The surface this nanobody covers is a patch on an AlpA family transcriptional regulator from Comamonadaceae: the end of one helix and the loop after it, together with a largely hydrophobic stretch near the C-terminus. None of these binders has been made or assayed, so every structure and binding effect below is a prediction.

Target sequence: MLGFWFFVAINQDFAMNPAQAPAQQFQDSLLRVPTITERMGVSRSYWWKGVKEGRFPAGIKLSTRVTVWRASEIDSLIANFGK

Starting nanobody: QVQLVESGGGLVQPGGSLRLSCAASGSDVSLYNHGWYRQAPGKQRELVAHIARSGYPVYADSVKGRFTISRDNAKNTVYLQMNSLKPEDTAVYYCNEIRGGSPGYGGAREGDYISWGQGTQVTVSS

The two are predicted to dock like this:
């Protein structure tokens, strides 16, 4: 069986389904930067600058080239716009 | 120059419904993200609903299940359907259009990338 990071790395558009996590009863997706920037309405450079400055979460590093964020985390950022 | 004009506000009893409209000119709403914000007297402006250009919506916790944001690209208009209204929903409602930069932060002076409407009053009172 391919390793966890390898499985996610080859399936960029395939959101990781937390249904395989024990005791969880909700679905949450993992997002990469193109989806985040589209949902928030910001540029890629604005997003990464915010990550560097600590204004946005650092994300989950699945490899040296793959960082993902939970969709619920991004939705929470959007829900708090204007604060 | 982008102009956003809100309408559809008014006085309504608790439990009632209103639909707000945000008509855009000088831009194509299909290309950008939009939001509805509200500001009650003595309070900070807060997000109510946000819609990505793809149609993906995000809501504040206080309005989930009661409010629906939508967009009609043919009419170049963004809507907020407000159901089960409560006195706590009383506020001036503003729409915005986000063309880049910091969405919704602090208002229109976040640079040249955010346009705001002038607002429409919603009053929920028995």
């Amino acid at each position: 069986m391919l390793g966890f990071w390898f499985f996610v790395a080859i399936n960029q558009d395939f959101a990781m389904n937390p249904a395989q996590a024990p005791a969880q009863q909700f679905q949450d997706s993992l997002l990469r930067v193109p989806t985040i920037t589209e949902r928030m309405g910001v540029s890629r450079s604005y997003w990464w600058k915010g990550v560097k400055e600590g204004r946005f979460p650092a994300g989950i590093k699945l490899s040296t080239r793959v960082t993902v964020w939970r969709a619920s985390e991004i939705d929470s950022l959007i829900a708090n716009f204007g604060k | 120059q982008v102009q956003l004009v809100e309408s559809g506000g008014g006085l309504v009893q608790p439990g009632g419904s209103l639909r707000l409209s945000c008509a855009a000119s000088g831009s194509d709403v299909s290309l950008y993200n939009h939001g509805w914000y509200r500001q009650a007297p003595g309070k900070q402006r807060e997000l109510v609903a946000h819609i990505a250009r793809s149609g993906y919506p995000v809501y504040a916790d206080s309005v989930k299940g009661r409010f629906t944001i939508s967009r009609d690209n043919a009419k170049n208009t963004v809507y907020l359907q407000m159901n089960s209204l409560k006195p706590e929903d009383t506020a001036v409602y503003y729409c915005n259009e986000i063309r880049g930069g910091s969405p919704g932060y602090g208002g229109a002076r976040e640079g040249d990338y955010i346009s705001w409407g002038q607002g429409t009053q919603v009053t929920v009172s028995s």

Numbering runs sequentially along each chain, with no antibody scheme. At the start, the binder's N33 (CDR1) and H50 (CDR2) hydrogen bond to the target backbone around E38 and R39. Further along CDR2, S54 bonds to target E38, and Y56 to R39 and D75. The binder's Y37 and L47 (framework), with H50 and V58, cover target I78, A79 and F81. Each step mutates the best design so far, which I call the parent, and is judged against it.

Step 1 is G106Y, at a CDR3 glycine with no lasting contact to the target. It is predicted to be strongly deleterious, and the variant has no reliable binding pose. A ring may not fit here, or the loop may need glycine's flexibility.

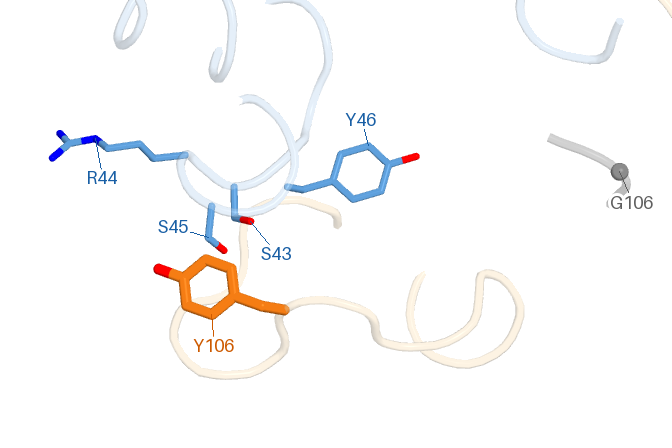
G106Y overlaid on the parent's pose near target S43 to Y46, with the old side chain gray, the new one orange and target residues blue. These views use one predicted model apiece and draw its polar contacts as dashes; the text goes by what most predictions agree on, which may be fewer bonds.

Step 2, N33V, replaces the CDR1 asparagine that bonds to the backbone of target E38 and R39 and rests on G41. Predicted affinity falls. Valine keeps the G41 contact but loses the hydrogen bonds, and the binder shifts, bringing its L47 against target I78. Carbonyls at the end of a helix are short of partners, so they probably benefit from an amide's hydrogen bonds, which valine's side chain cannot supply.

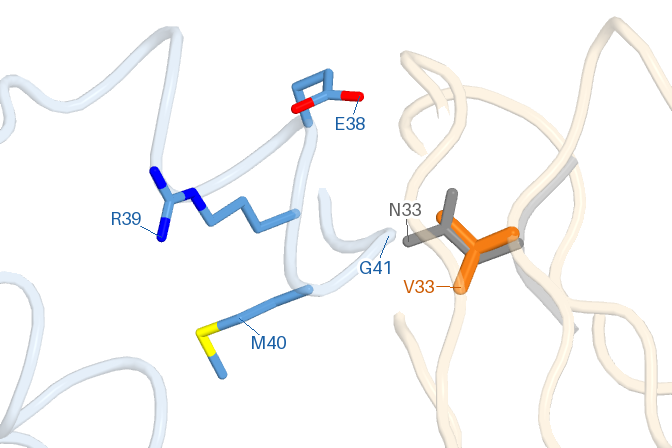
N33V beside target E38, R39, M40 and G41.

Step 3 puts arginine in place of the same backbone-binding asparagine, N33R. The modelled interface deteriorates sharply, leaving no trustworthy pose. Arginine can donate hydrogen bonds but is much longer, so the site seems to need a donor of the right reach.

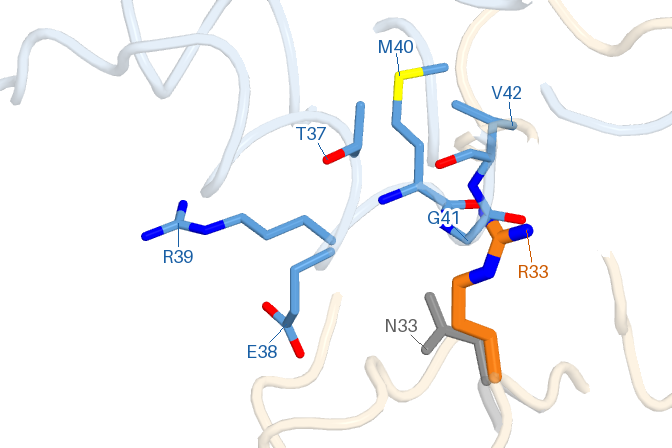
N33R overlaid on the parent's pose, with target T37 through V42.

In step 4, G101S alters a CDR3 glycine that only grazes target G41 and V42. Predicted affinity is far lower, and no convincing complex forms. So little contact cannot explain this, though the loop may rely on a backbone shape that glycine adopts easily.

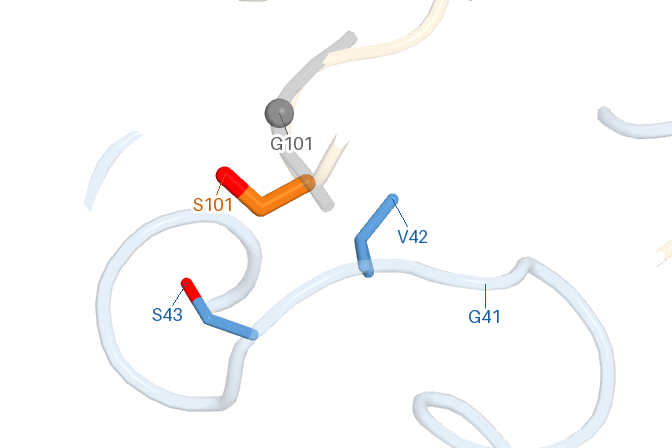
G101S near target G41, V42 and S43.

Step 5 is A52S in CDR2, where the alanine lies against target R39. This is predicted to be beneficial. Serine keeps that contact and also touches and hydrogen bonds to target E38. The likely gain is a polar partner for E38 at very little cost in bulk. The A52S design becomes the parent.

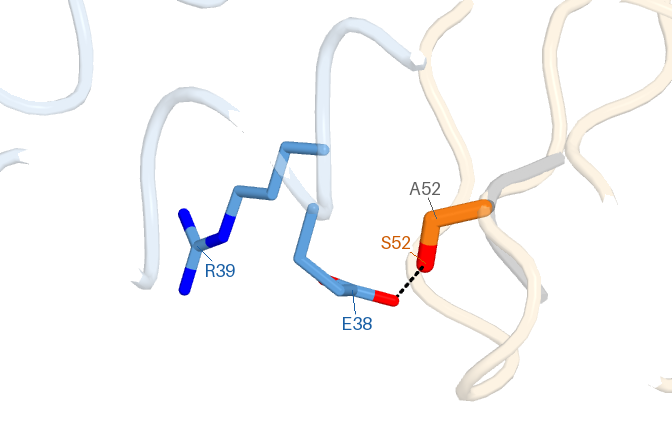
A52S next to target E38 and R39.

Step 6, S52P/A108I, changes that serine on target E38 and R39 along with a CDR3 alanine that has no regular target contact. The pair is predicted to be very damaging, and the binder finds no dependable pose. Proline removes the hydroxyl and constrains the backbone, which could be enough, but isoleucine may also contribute.

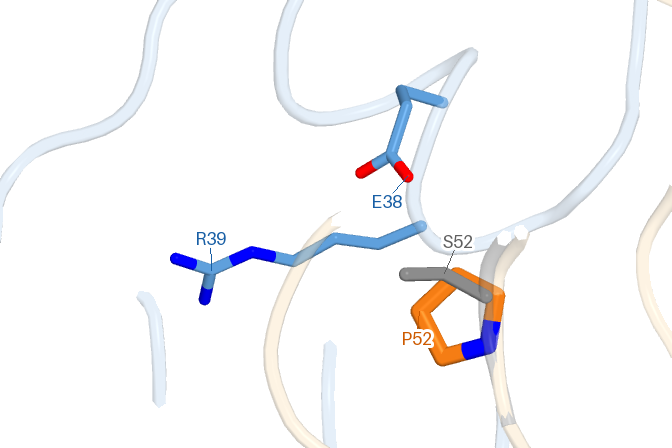
S52P overlaid on the parent's pose by target E38 and R39.

Step 7 makes I98A, shortening a CDR3 residue that sits against target G41. Predicted affinity drops steeply, with no well-defined pose. Because the target's glycine has no side chain, the binder presumably has to supply the bulk here, and alanine may be too short to do so.

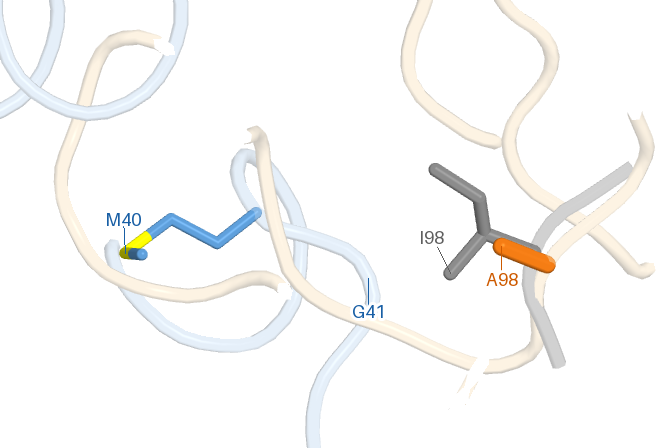
I98A overlaid on the parent's pose by target M40 and G41.

Step 8 returns to G106Y, now on the S52 parent, where the glycine still has no persistent contact. Again it is predicted to be strongly deleterious. This time there is a pose, but a shifted one: tyrosine bonds to the backbone of target M40 and nestles among M40, V42, F56, I78 and F81, while the binder's H50 loses F81. The ring seems to gain its contacts at the expense of the original arrangement, so a well-packed side chain does not guarantee a better design.

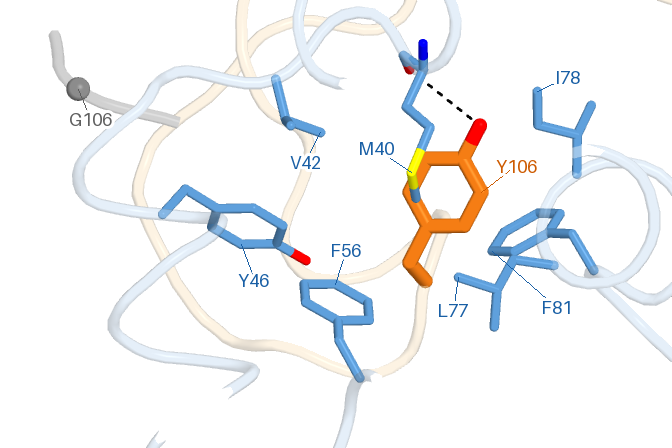
G106Y with the parent overlaid on the new pose, among target M40, V42, Y46, F56, L77, I78 and F81.

Step 9 tries leucine at that same loosely placed glycine, G106L. Predicted affinity is much lower. Leucine makes no lasting contact either, so the contacts offer no explanation. Taken with the tyrosine results, it suggests that this part of CDR3 needs glycine's small size or flexibility.

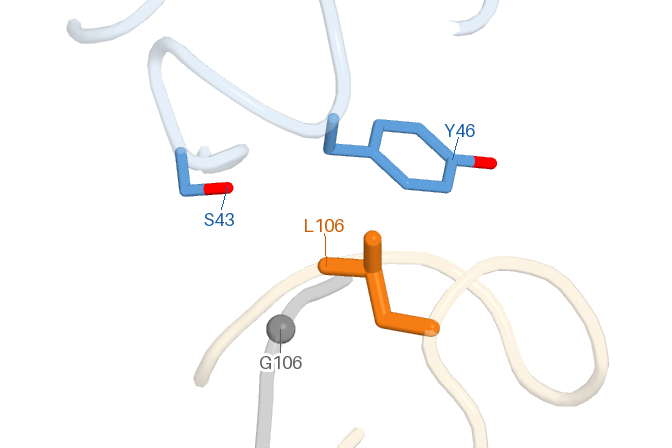
G106L with the parent overlaid on the new pose, near target S43 and Y46.

Step 10 is G101D, at the glycine that in this parent brushes target V42 and S43. The modelled interface deteriorates. Aspartate bonds to both the backbone and side chain of target S43 and touches Y46, but the binder moves. Its N33 trades the backbone of E38 and R39 for that of M40 and G41, its S52 gains a bond to the E38 backbone, and its Y37 leaves F81. Since the smaller serine was also unfavorable, loop shape is a likelier cause than size alone.

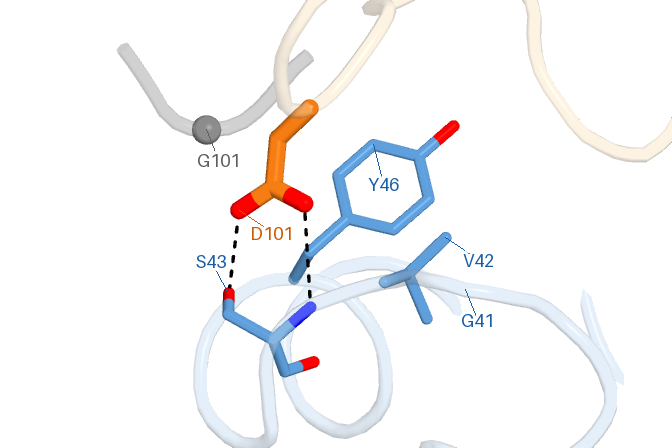
G101D with the parent overlaid on the new pose, beside target G41, V42, S43 and Y46.

Step 11, S52A/Y113F, removes the hydroxyl that bonds to target E38 and another from a CDR3 tyrosine with no regular target contact. Predicted affinity falls a long way. The pose moves, A52 only skims E38 and R39, and the binder's R53 comes off E38, while F113 stays clear of the target. Undoing step 5 plausibly accounts for some of the loss, but the share due to Y113F is unknown.

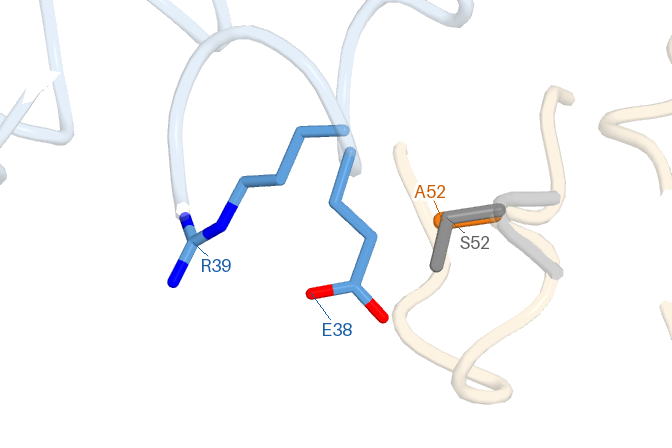
S52A by target E38 and R39.

Step 12 combines S52T/Y56K in CDR2. The serine contacts target E38 and R39, and the tyrosine both bonds to and lies against R39 and D75. The combination is predicted to be severely damaging, and no credible pose emerges. Lysine could pair with D75, but it lacks the ring and brings positive charge near R39. This step cannot separate that from the effect of threonine.

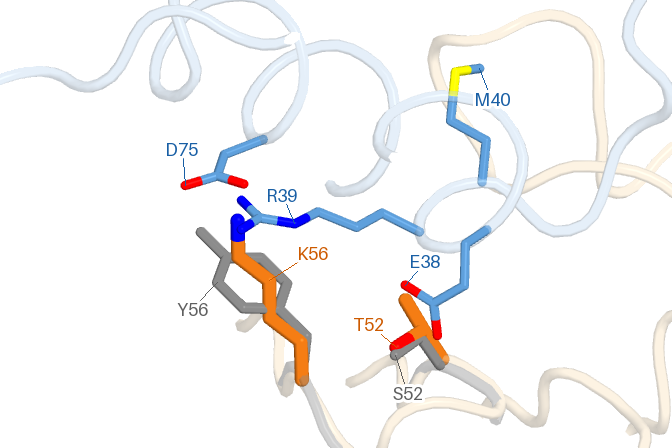
S52T/Y56K overlaid on the parent's pose, with target E38, R39, M40 and D75.

Step 13 is S52T alone, at the serine bonded to target E38. Predicted affinity is far lower, again without a reliable pose. Threonine keeps the hydroxyl, so its extra methyl probably crowds a tight site. That could be enough to explain step 12, which therefore says little about lysine.

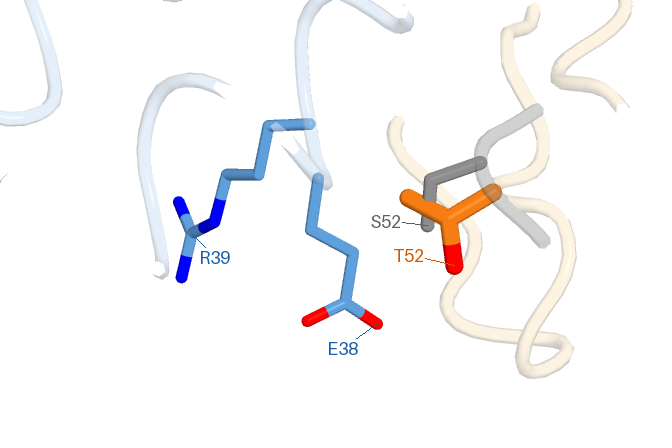
S52T beside target E38 and R39.

Step 14, Y56G/V58R, replaces the tyrosine on target R39 and D75 and the CDR2 valine on D75, I78 and A79. The modelled interface deteriorates badly, and the binder's placement becomes uncertain. Glycine strips away the ring and its bonds, while arginine puts a long, charged chain on a mostly nonpolar spot. Either could be responsible.

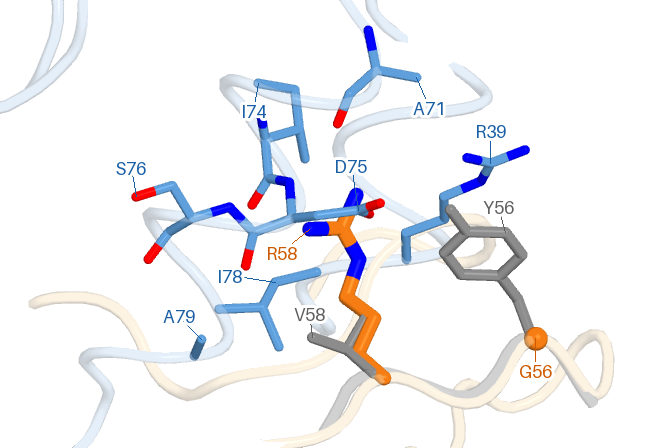
Y56G/V58R overlaid on the parent's pose, with target residues including R39, D75, I78 and A79.

Step 15 mutates only the tyrosine that bridges target R39 and D75, as Y56A. This is predicted to be highly deleterious, and no firm pose is found. Tyrosine offers a flat face for arginine to lie on and a hydroxyl that can both donate and accept hydrogen bonds. Alanine has neither, and the interface probably depends on one or both.

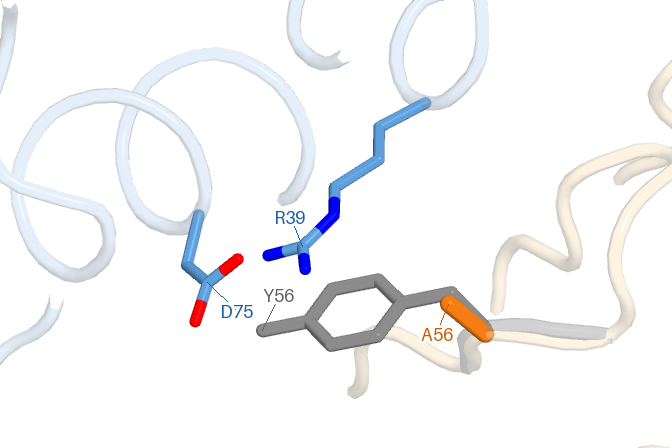
Y56A overlaid on the parent's pose by target R39 and D75.

Step 16 is R53Y, at a CDR2 arginine resting on target E38. Predicted affinity is lower. Tyrosine lands on target G41 instead, and the pose shifts. As in step 10, the binder's N33 moves from the backbone of E38 and R39 to that of M40 and G41. Its Y37 gives up F81 for a bond to the G82 backbone. Arginine's positive charge beside the acidic E38 may help hold the original alignment.

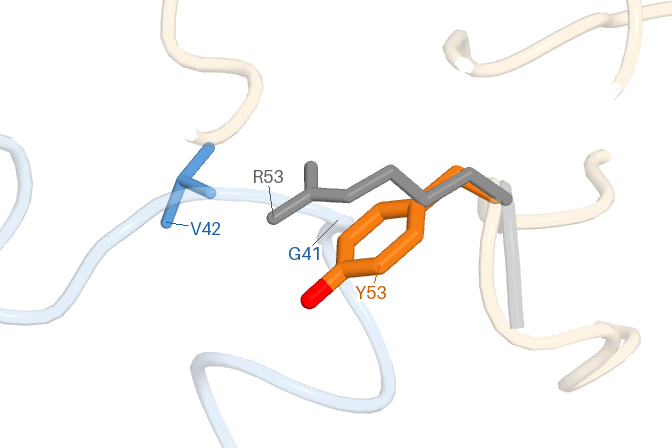
R53Y with the parent overlaid on the new pose, near target G41 and V42.

Step 17, S52G/Y56D, changes both the serine on target E38 and R39 and the tyrosine on R39 and D75. It is predicted to be very damaging, with no believable pose. Aspartate might pair with R39, but it is short and could be repelled by D75, and glycine cannot make the serine's bond. The two effects are not separable, though both fit the earlier losses at these positions.

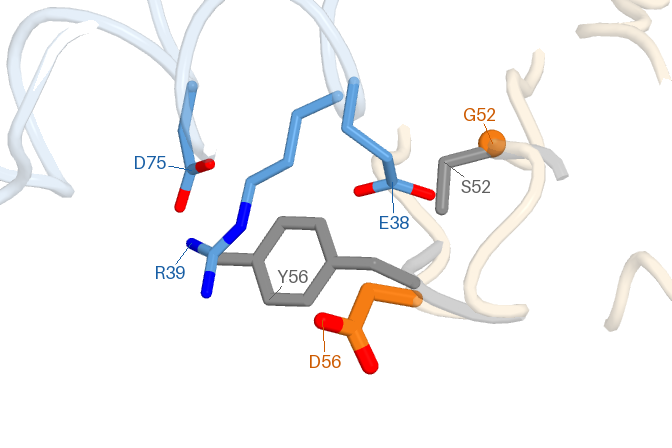
S52G/Y56D overlaid on the parent's pose, with target E38, R39 and D75.

Step 18, P57I/I98R, replaces a CDR2 proline with no consistent target contact and the CDR3 isoleucine on target G41. Predicted affinity rises substantially. I57 remains out of contact, while R98 keeps G41 and also reaches F81. Elsewhere, the binder's Y37 gains G82, L47 gains I78 and the R53 backbone bonds to E38, although V58 lets go of D75. Arginine's long chain may help by spanning the target's loop and hydrophobic patch, and removing proline may let CDR2 settle. Neither mutation was tried alone, so the credit stays with the pair, and both are kept.

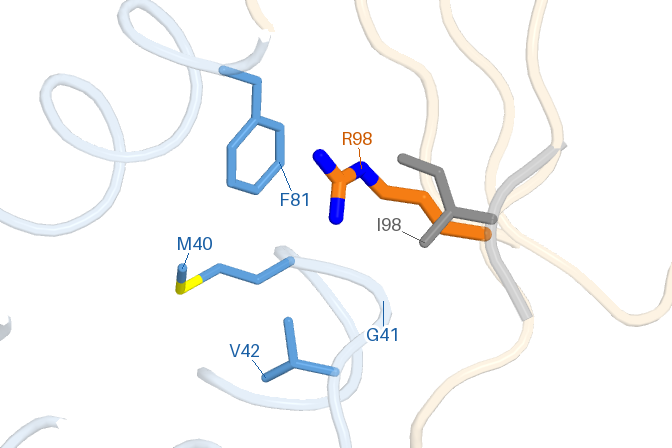
I98R with target M40, G41, V42 and F81.

The best design overall is therefore A52S/P57I/I98R, with a confidently modelled interface and a predicted affinity far above that of the starting nanobody.

Final nanobody: QVQLVESGGGLVQPGGSLRLSCAASGSDVSLYNHGWYRQAPGKQRELVAHISRSGYIVYADSVKGRFTISRDNAKNTVYLQMNSLKPEDTAVYYCNERRGGSPGYGGAREGDYISWGQGTQVTVSS

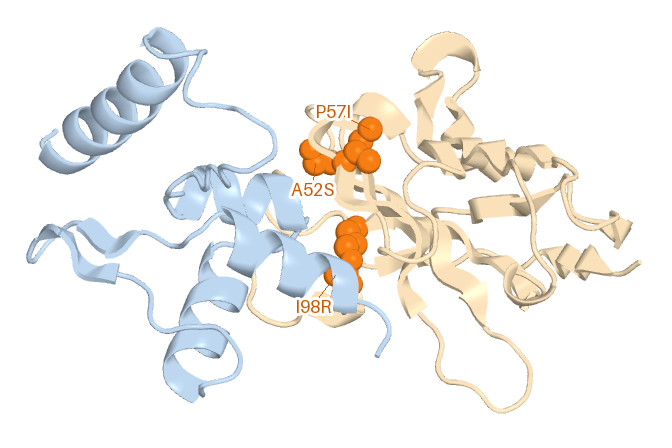
The whole final complex, with the target pale blue, the binder pale orange and the side chains that differ from the start as orange spheres.

For this target, the predictions favor a binder that meets the helix end at E38 and R39 with polar groups of just the right size. On the binder, that means a short amide at 33, serine at 52 and arginine at 53, supported by the hydrogen bonds of H50 and S54, with tyrosine at 56 bridging target R39 and D75. The target's I78, A79 and F81 are covered by the binder's aromatic and aliphatic Y37, L47, H50 and V58. Position 98 appears to need a sizeable side chain over target G41, and the best result comes with arginine there and isoleucine at 57.

The predictions also favor keeping the CDR3 glycines at 101 and 106. In the final model, that loop runs along the target, with G100 making backbone bonds to G41 and V42, G106 bonding to S43 and S45, G107 bonding to S43, A108 resting on S45 and E110 on Y46. They argue against extra bulk at 52, losing the tyrosine at 56, shrinking 98, and gaining new contacts at the cost of pulling N33 off the E38 and R39 backbone or loosening the binder's hold on F81.